# Reading the interface of a minibinder against a DUF6471 protein

The target was a DUF6471 domain-containing protein, and the starting design was an 82-residue minibinder.

Target sequence: MKSNIRNEIKAYIVRQGMTMQEVVDVLSDVYGWSDSVSNLSNKLQRESLRYKEAVQLADALGYDIQWVRRKDA

Starting design: SDEERIRELLIEAAERLAEIARENGGEVTYADLLEVFDEKPREADREGLDVKRAFDKVYGRVWFVFDEPGAIERILEELREQ

A model of the two together, with the target as the first chain:
């Protein structure tokens, strides 16, 4: 299975109508991330987000991350 | 003005990326993107210009599309038209 986490996150950003600058502004203001757009792009480009960071990013974009239990059906 | 000089530096950065793309069959790597967007803000800093917001805004746009054919040229054209 090929990873596409970076592209999925890009799509979420676009879907919310946000620029990278706007996302970084929220993350830095709310969660104390770097106010550098390249810091965010590095994390996304290298797919090096920690789970806590992924939760914070989702929150900044207006999303929740959910664990959906698989059904044996 | 500072705004005009900042715009010139942004155009120069996009021109450099476009040049790299032409030399490499239409492609720019992420490493190329970072190198170009590190060099020009350093130049601006030595001139006493505050370019962070302007460069971050353009960098963020470029990062979305830098690996698409023709995308850098489109951004360059937009910058020149402002």
């Amino acid at each position: 299975m090929k990873s596409n986490i970076r592209n999925e996150i890009k799509a979420y950003i676009v879907r919310q109508g946000m620029t990278m600058q706007e996302v970084v502004d929220v993350l830095s203001d709310v969660y104390g991330w770097s106010d550098s757009v390249s810091n965010l792009s590095n994390k996304l480009q290298r797919e090096s987000l920690r789970y806590k960071e992924a939760v914070q990013l989702a929150d900044a974009l207006g999303y929740d991350i959910q664990w959906v239990r698989r059904k044996d059906a | 003005s500072d705004e005009e000089r900042i715009r010139e530096l942004l155009i120069e950065a996009a021109e450099r990326l476009a040049e790299i793309a032409r030399e490499n069959g239409g492609e720019v790597t992420y490493a190329d993107l970072l190198e170009v967007f590190d060099e020009k803000p350093r130049e601006a800093d030595r001139e006493g210009l505050d370019v962070k917001r302007a460069f971050d805004k353009v960098y963020g746009r470029v990062w979305f599309v830098f690996d698409e054919p023709g995308a850098i040229e489109r951004i360059l054209e937009e910058l020149r038209e402002q």

All structures here were predicted, and each effect on binding was judged by computer from the modelled interface, with nothing measured.

The binder rested mainly on its fourth helix. There, W63 lay against target R6, K10, M20, S41 and L44, hydrogen-bonding to target Q45 and, through its backbone, to target K10. F64 covered a neighboring, largely nonpolar patch. Y59 and D56 met target V37, while K52 and R53 formed salt bridges with target D35 and D25, respectively. From helix 2, Y30 reached target S41, N42 and Q45.

Each mutant was built on the baseline, the best design up to that point, and compared with it. Mutations always refer to the binder.

## 1. F64M

F64, on helix 4, lay against target K10, I13, V14 and M20. With methionine there, the binder was predicted to bind more strongly, and F64M entered the baseline. M64 kept all those contacts except target V14. A flexible nonpolar chain may fit this patch more comfortably than a rigid ring, even while touching less of it.

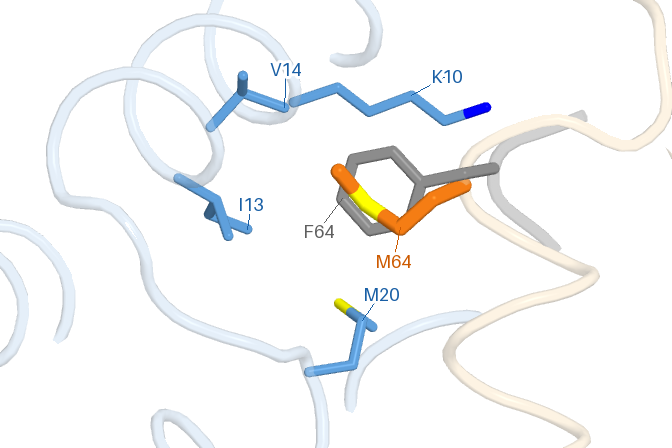
F64M beside target K10, I13, V14 and M20, with the old side chain gray, the new one orange and target residues blue. These views use one predicted model apiece and draw its polar contacts as dashes; the text counts only contacts that most of the models share.

## 2. Y30N + F66E

Y30 hydrogen-bonded to target S41 and N42, while loop residue F66 grazed target K10 and Q45. The mutant showed greatly reduced predicted binding. N30 still bonded to target N42 but lost the bonds to its backbone and to target S41, and W63 lost its bond to target Q45. E66 gained salt bridges with target R6 and K10, which apparently could not offset the shorter reach of asparagine.

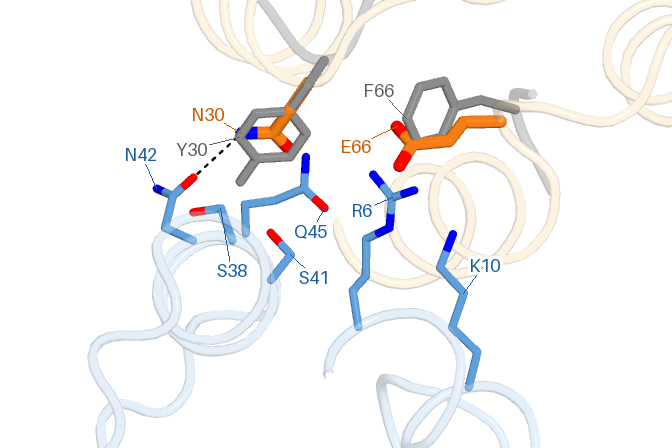
Y30N + F66E with target R6, K10, S41, N42 and Q45.

## 3. D38A + F66I

D38, on helix 2, had no steady target contact, and F66 only brushed target K10 and Q45. With both mutations, the modelled association improved, and the pair joined F64M in the baseline. A38 lightly touched target S38, and I66 lightly touched target K10. Such faint contacts did not explain the gain, and neither mutation could be credited alone.

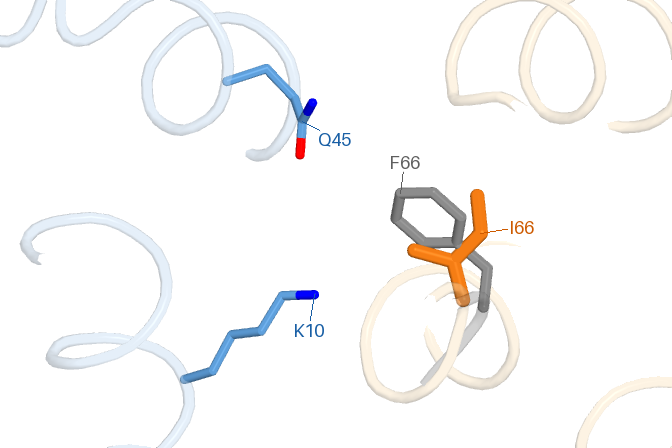
F66I near target K10 and Q45.

## 4. D56Y

D56, on helix 4, rested against target V37. When tyrosine took its place, predicted affinity fell steeply. The mutant could not be placed reliably on the target, so its contacts were unknown. The ring may have been too bulky, or the aspartate's charge may have mattered.

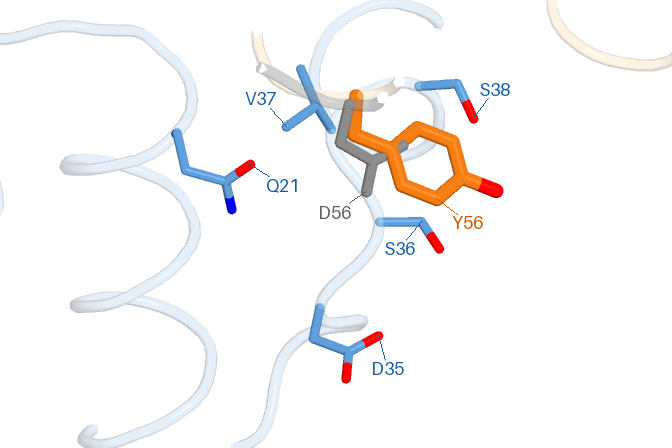
D56Y laid onto the earlier design's pose, near target D35, S36 and V37.

## 5. Y30D + P69G

Y30 lay across target S41, N42 and Q45, whereas loop residue P69 made no lasting contact. These mutations left a far weaker binder in the prediction, with no dependable binding position. Aspartate probably could not span the distance that tyrosine did, though glycine may also have loosened the loop.

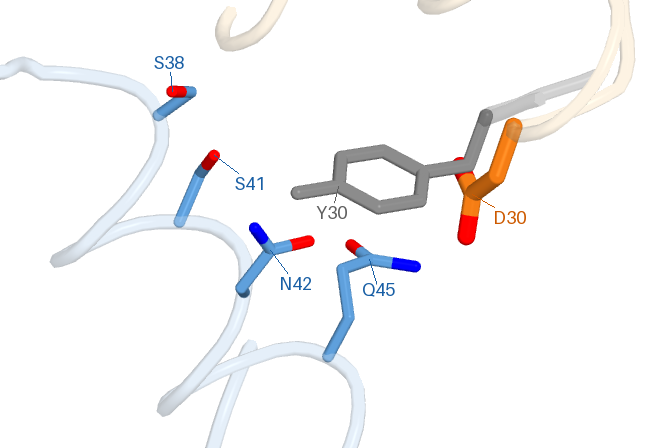
Y30D overlaid on the earlier design's pose, with target S41, N42 and Q45.

## 6. R53D + M64A

On helix 4, R53 touched target Q21 and paired with target D25, while M64 covered target K10, I13 and M20. This mutant was predicted to bind far more weakly than the baseline, and its placement was uncertain. Either change could have hurt: aspartate would face a like charge, and alanine would leave much of the nonpolar patch uncovered.

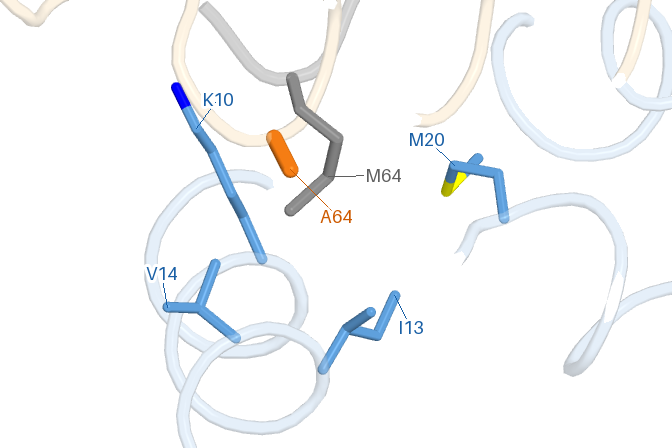
M64A with target K10, I13, V14 and M20.

## 7. D56A + I66V

D56 touched target V37, and I66 skimmed target K10. The mutant showed much poorer computed binding. A56 still met target V37, but V66 had no steady contact. Elsewhere, K52 lost its hydrogen bond to the backbone of target D35, and Y30 lost its packing against target S41 and its bond to the backbone of target N42. Trimming these side chains may have shifted how the whole binder sat.

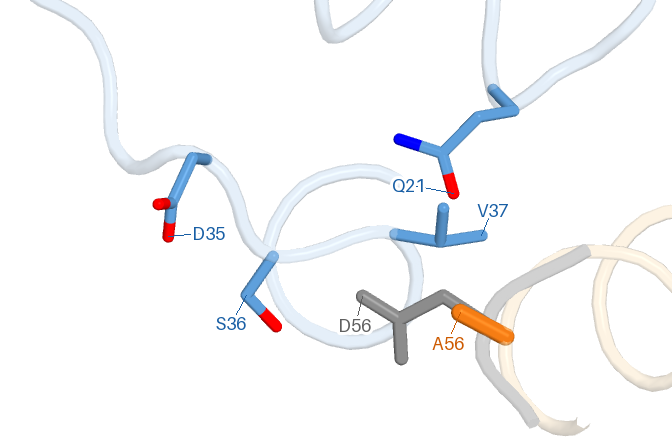
D56A beside target Q21, D35, S36 and V37.

## 8. Y30K + K52L

Y30 bonded to target S41 and N42, and K52, on helix 4, held target D35 by a salt bridge and a hydrogen bond to its backbone. With both replaced, the modelled association deteriorated sharply, and no trustworthy arrangement emerged. Leucine cannot supply those polar interactions, and lysine at position 30 was probably a poor substitute for a flat ring tipped with a hydroxyl.

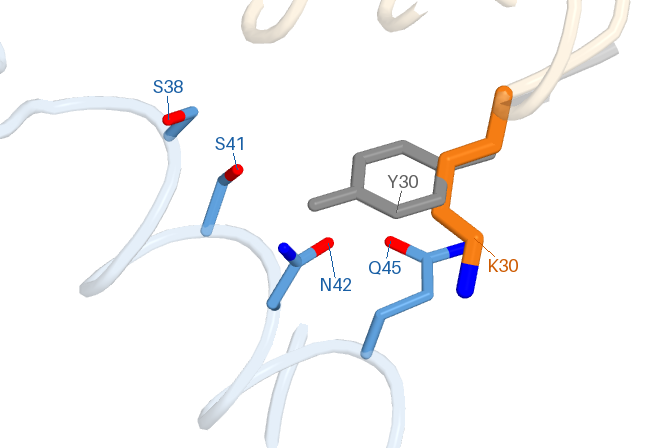
Y30K with target S38, S41, N42 and Q45.

## 9. Y30W + G60N

Y30 engaged target S41, N42 and Q45, while G60, on helix 4, just reached target M20 and V37. When tryptophan and asparagine went in, predicted affinity dropped a long way, leaving the contacts unresolved. Tryptophan is aromatic but larger than tyrosine and lacks its hydroxyl, and asparagine may have crowded the helix's approach to the target.

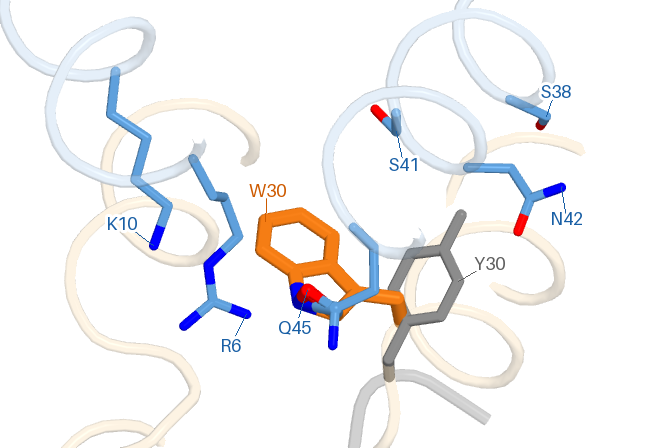
Y30W among target R6, K10, S41, N42 and Q45.

## 10. D56V + G60K

D56 and G60 sat a helical turn apart beside target V37, with G60 also near target M20. The pair of mutations made for a much weaker predicted binder with no well-defined pose. Lysine may not have fitted where glycine had, and valine removed a possibly useful charge.

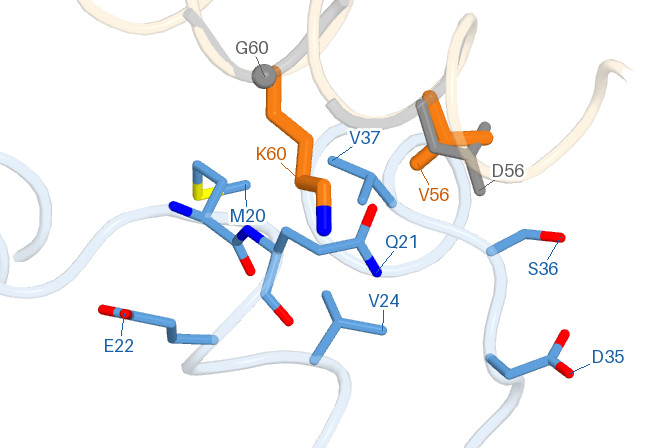
D56V + G60K laid onto the earlier design's pose, near target M20, Q21, D35 and V37.

## 11. M64E

M64 nestled against target K10, I13 and M20. With glutamate there, the binder was computed to bind far more weakly and could not be positioned with confidence. Although target K10 offered an opposite charge, burying a carboxylate against the nonpolar residues beside it was probably too costly.

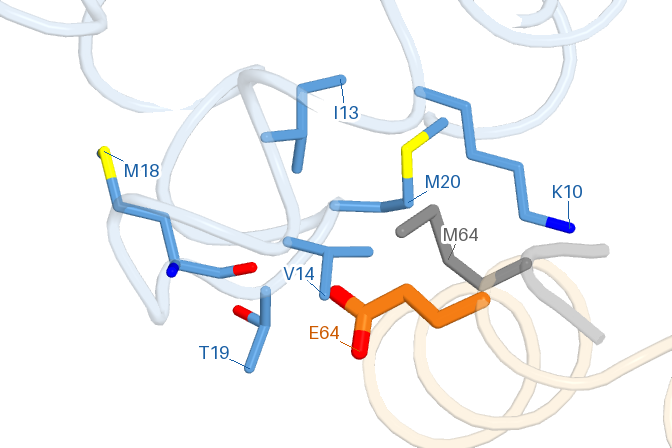
M64E beside target K10, I13, V14 and M20.

## 12. Y30R + Y59L

Both tyrosines hydrogen-bonded to target S41, and Y59, on helix 4, also lay against target V37 and S38. The mutant showed a large loss of predicted binding, with no reliable pose. Removing both rings and their hydroxyls probably dismantled the interactions around target S41, though the two effects could not be separated.

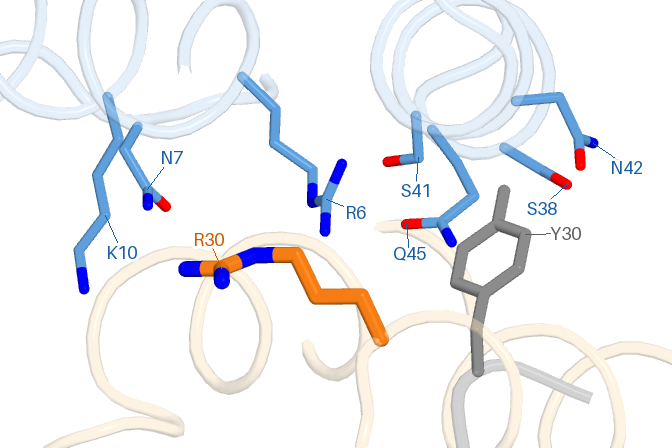
Y30R with target R6, S38, S41, N42 and Q45.

## 13. G60M + W63S

G60 grazed target M20 and V37, while W63 spread across target R6, K10, M20, S41 and L44. With these mutations, the computed association worsened greatly, and the binding geometry became uncertain. Serine could hardly fill the space left by tryptophan, and methionine a turn away may have added crowding.

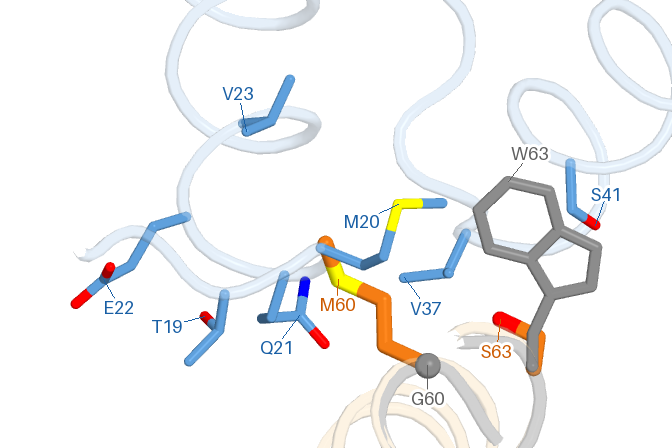
G60M + W63S overlaid on the earlier design's pose, with target M20, Q21, V37 and S41.

## 14. Y30E + D56R

Y30 bonded to target S41 and N42, and D56 leaned on target V37. When glutamate and arginine replaced them, predicted affinity fell heavily, and no credible pose remained. Glutamate offers no ring for packing, while arginine adds length and reverses the charge at position 56, so both were plausible causes.

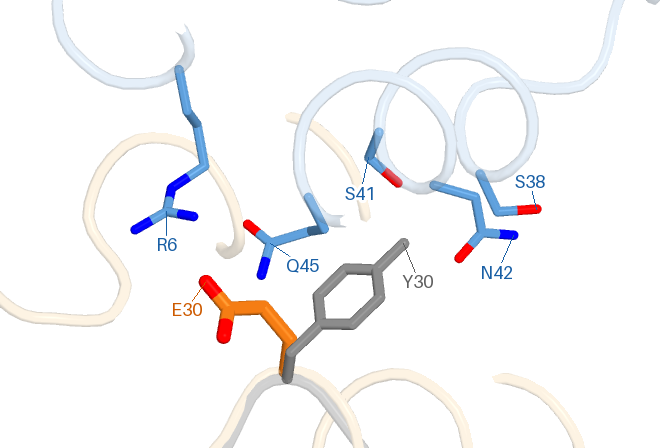
Y30E laid onto the earlier design's pose, beside target S41, N42 and Q45.

## 15. D56N + I66L

D56 contacted target V37, and I66 brushed target K10. These two conservative mutations left a far weaker binder in the model. N56 still touched target V37 and gained a hydrogen bond to the backbone of target D35, but K52 lost its own bond to that backbone, and L66 made no steady contact.

The same K52 bond had vanished with D56A + I66V. One reading is that the aspartate's charge helped orient K52, a turn away, although position 66 changed in both mutants too.

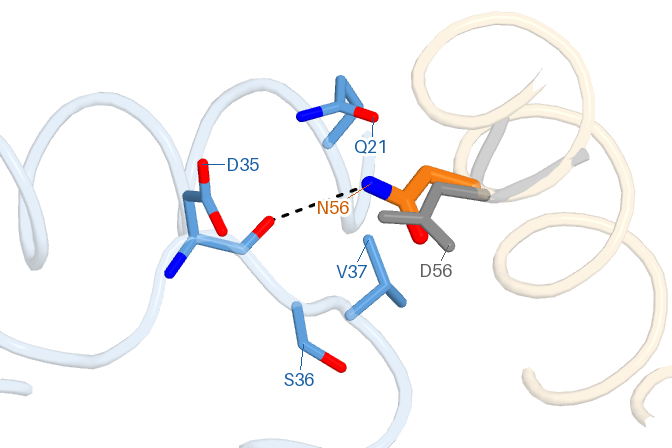
D56N with target Q21, D35, S36 and V37.

## 16. R53M + I66M

R53 lay against target Q21 and formed a salt bridge with target D25, while I66 skimmed target K10. This mutant was predicted to bind much more weakly than the baseline. Neither methionine held a steady contact. The missing salt bridge was a likely cause, but the loop mutation may have contributed.

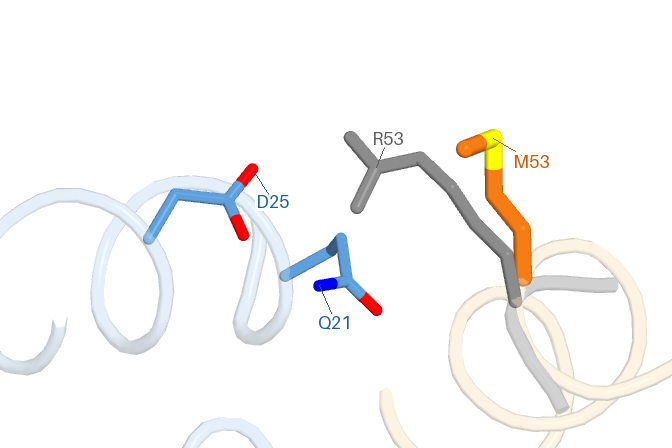
R53M near target Q21 and D25.

## 17. W63F

W63 touched target R6, K10, M20, S41 and L44 and hydrogen-bonded to target K10 and Q45. The W63F mutant showed reduced predicted binding, a clear loss though not a drastic one. F63 retained the same packing partners and the backbone bond to target K10, but lost the bond to target Q45. This suggested that a smaller ring could do much of the packing, while tryptophan's ring NH added a useful polar anchor.

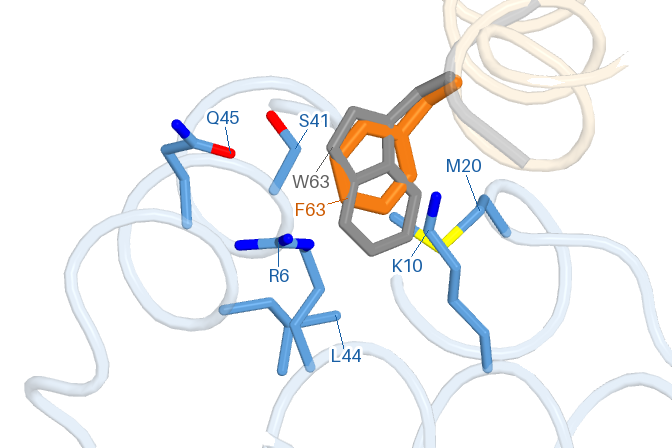
W63F among target R6, K10, M20, S41, L44 and Q45.

## The best design and what the target wants

The best design was mutant 3, carrying D38A + F64M + F66I. It had a confidently modelled interface and was predicted to bind far better than the start.

Final design: SDEERIRELLIEAAERLAEIARENGGEVTYADLLEVFAEKPREADREGLDVKRAFDKVYGRVWMVIDEPGAIERILEELREQ

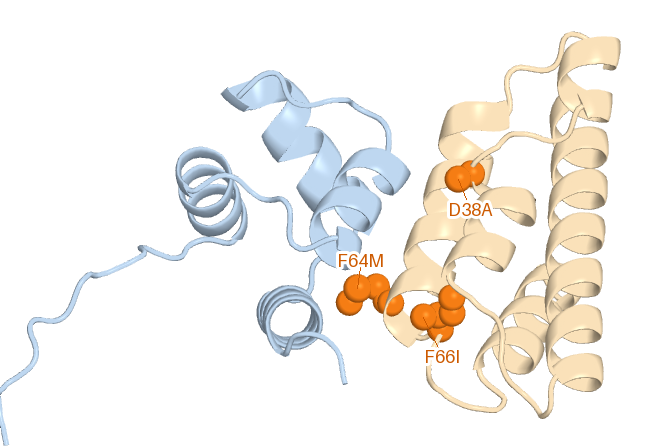
The whole final complex, with the target pale blue, the binder pale orange and side chains that differ from the start as orange spheres.

The predictions favor an aromatic core that also makes hydrogen bonds: W63 reaching target Q45, Y30 bonding to target S41 and N42, and Y59 sharing target S41. Beside it, position 64 is best served by a sizeable, flexible nonpolar side chain such as methionine. Positive charges at binder positions 52 and 53 complement target D35 and D25, while aspartate at 56 and glycine at 60 suit the region around target V37. Alanine at 38 and isoleucine at 66 are favored as a pair, for unclear reasons.

The evidence is most direct at positions 56, 63 and 64, since the others changed only in combination. With that caution, the predictions argue against replacing either interface tyrosine, shrinking W63, placing an acid at 64, adding bulk at 56 or 60, or giving up either salt bridge.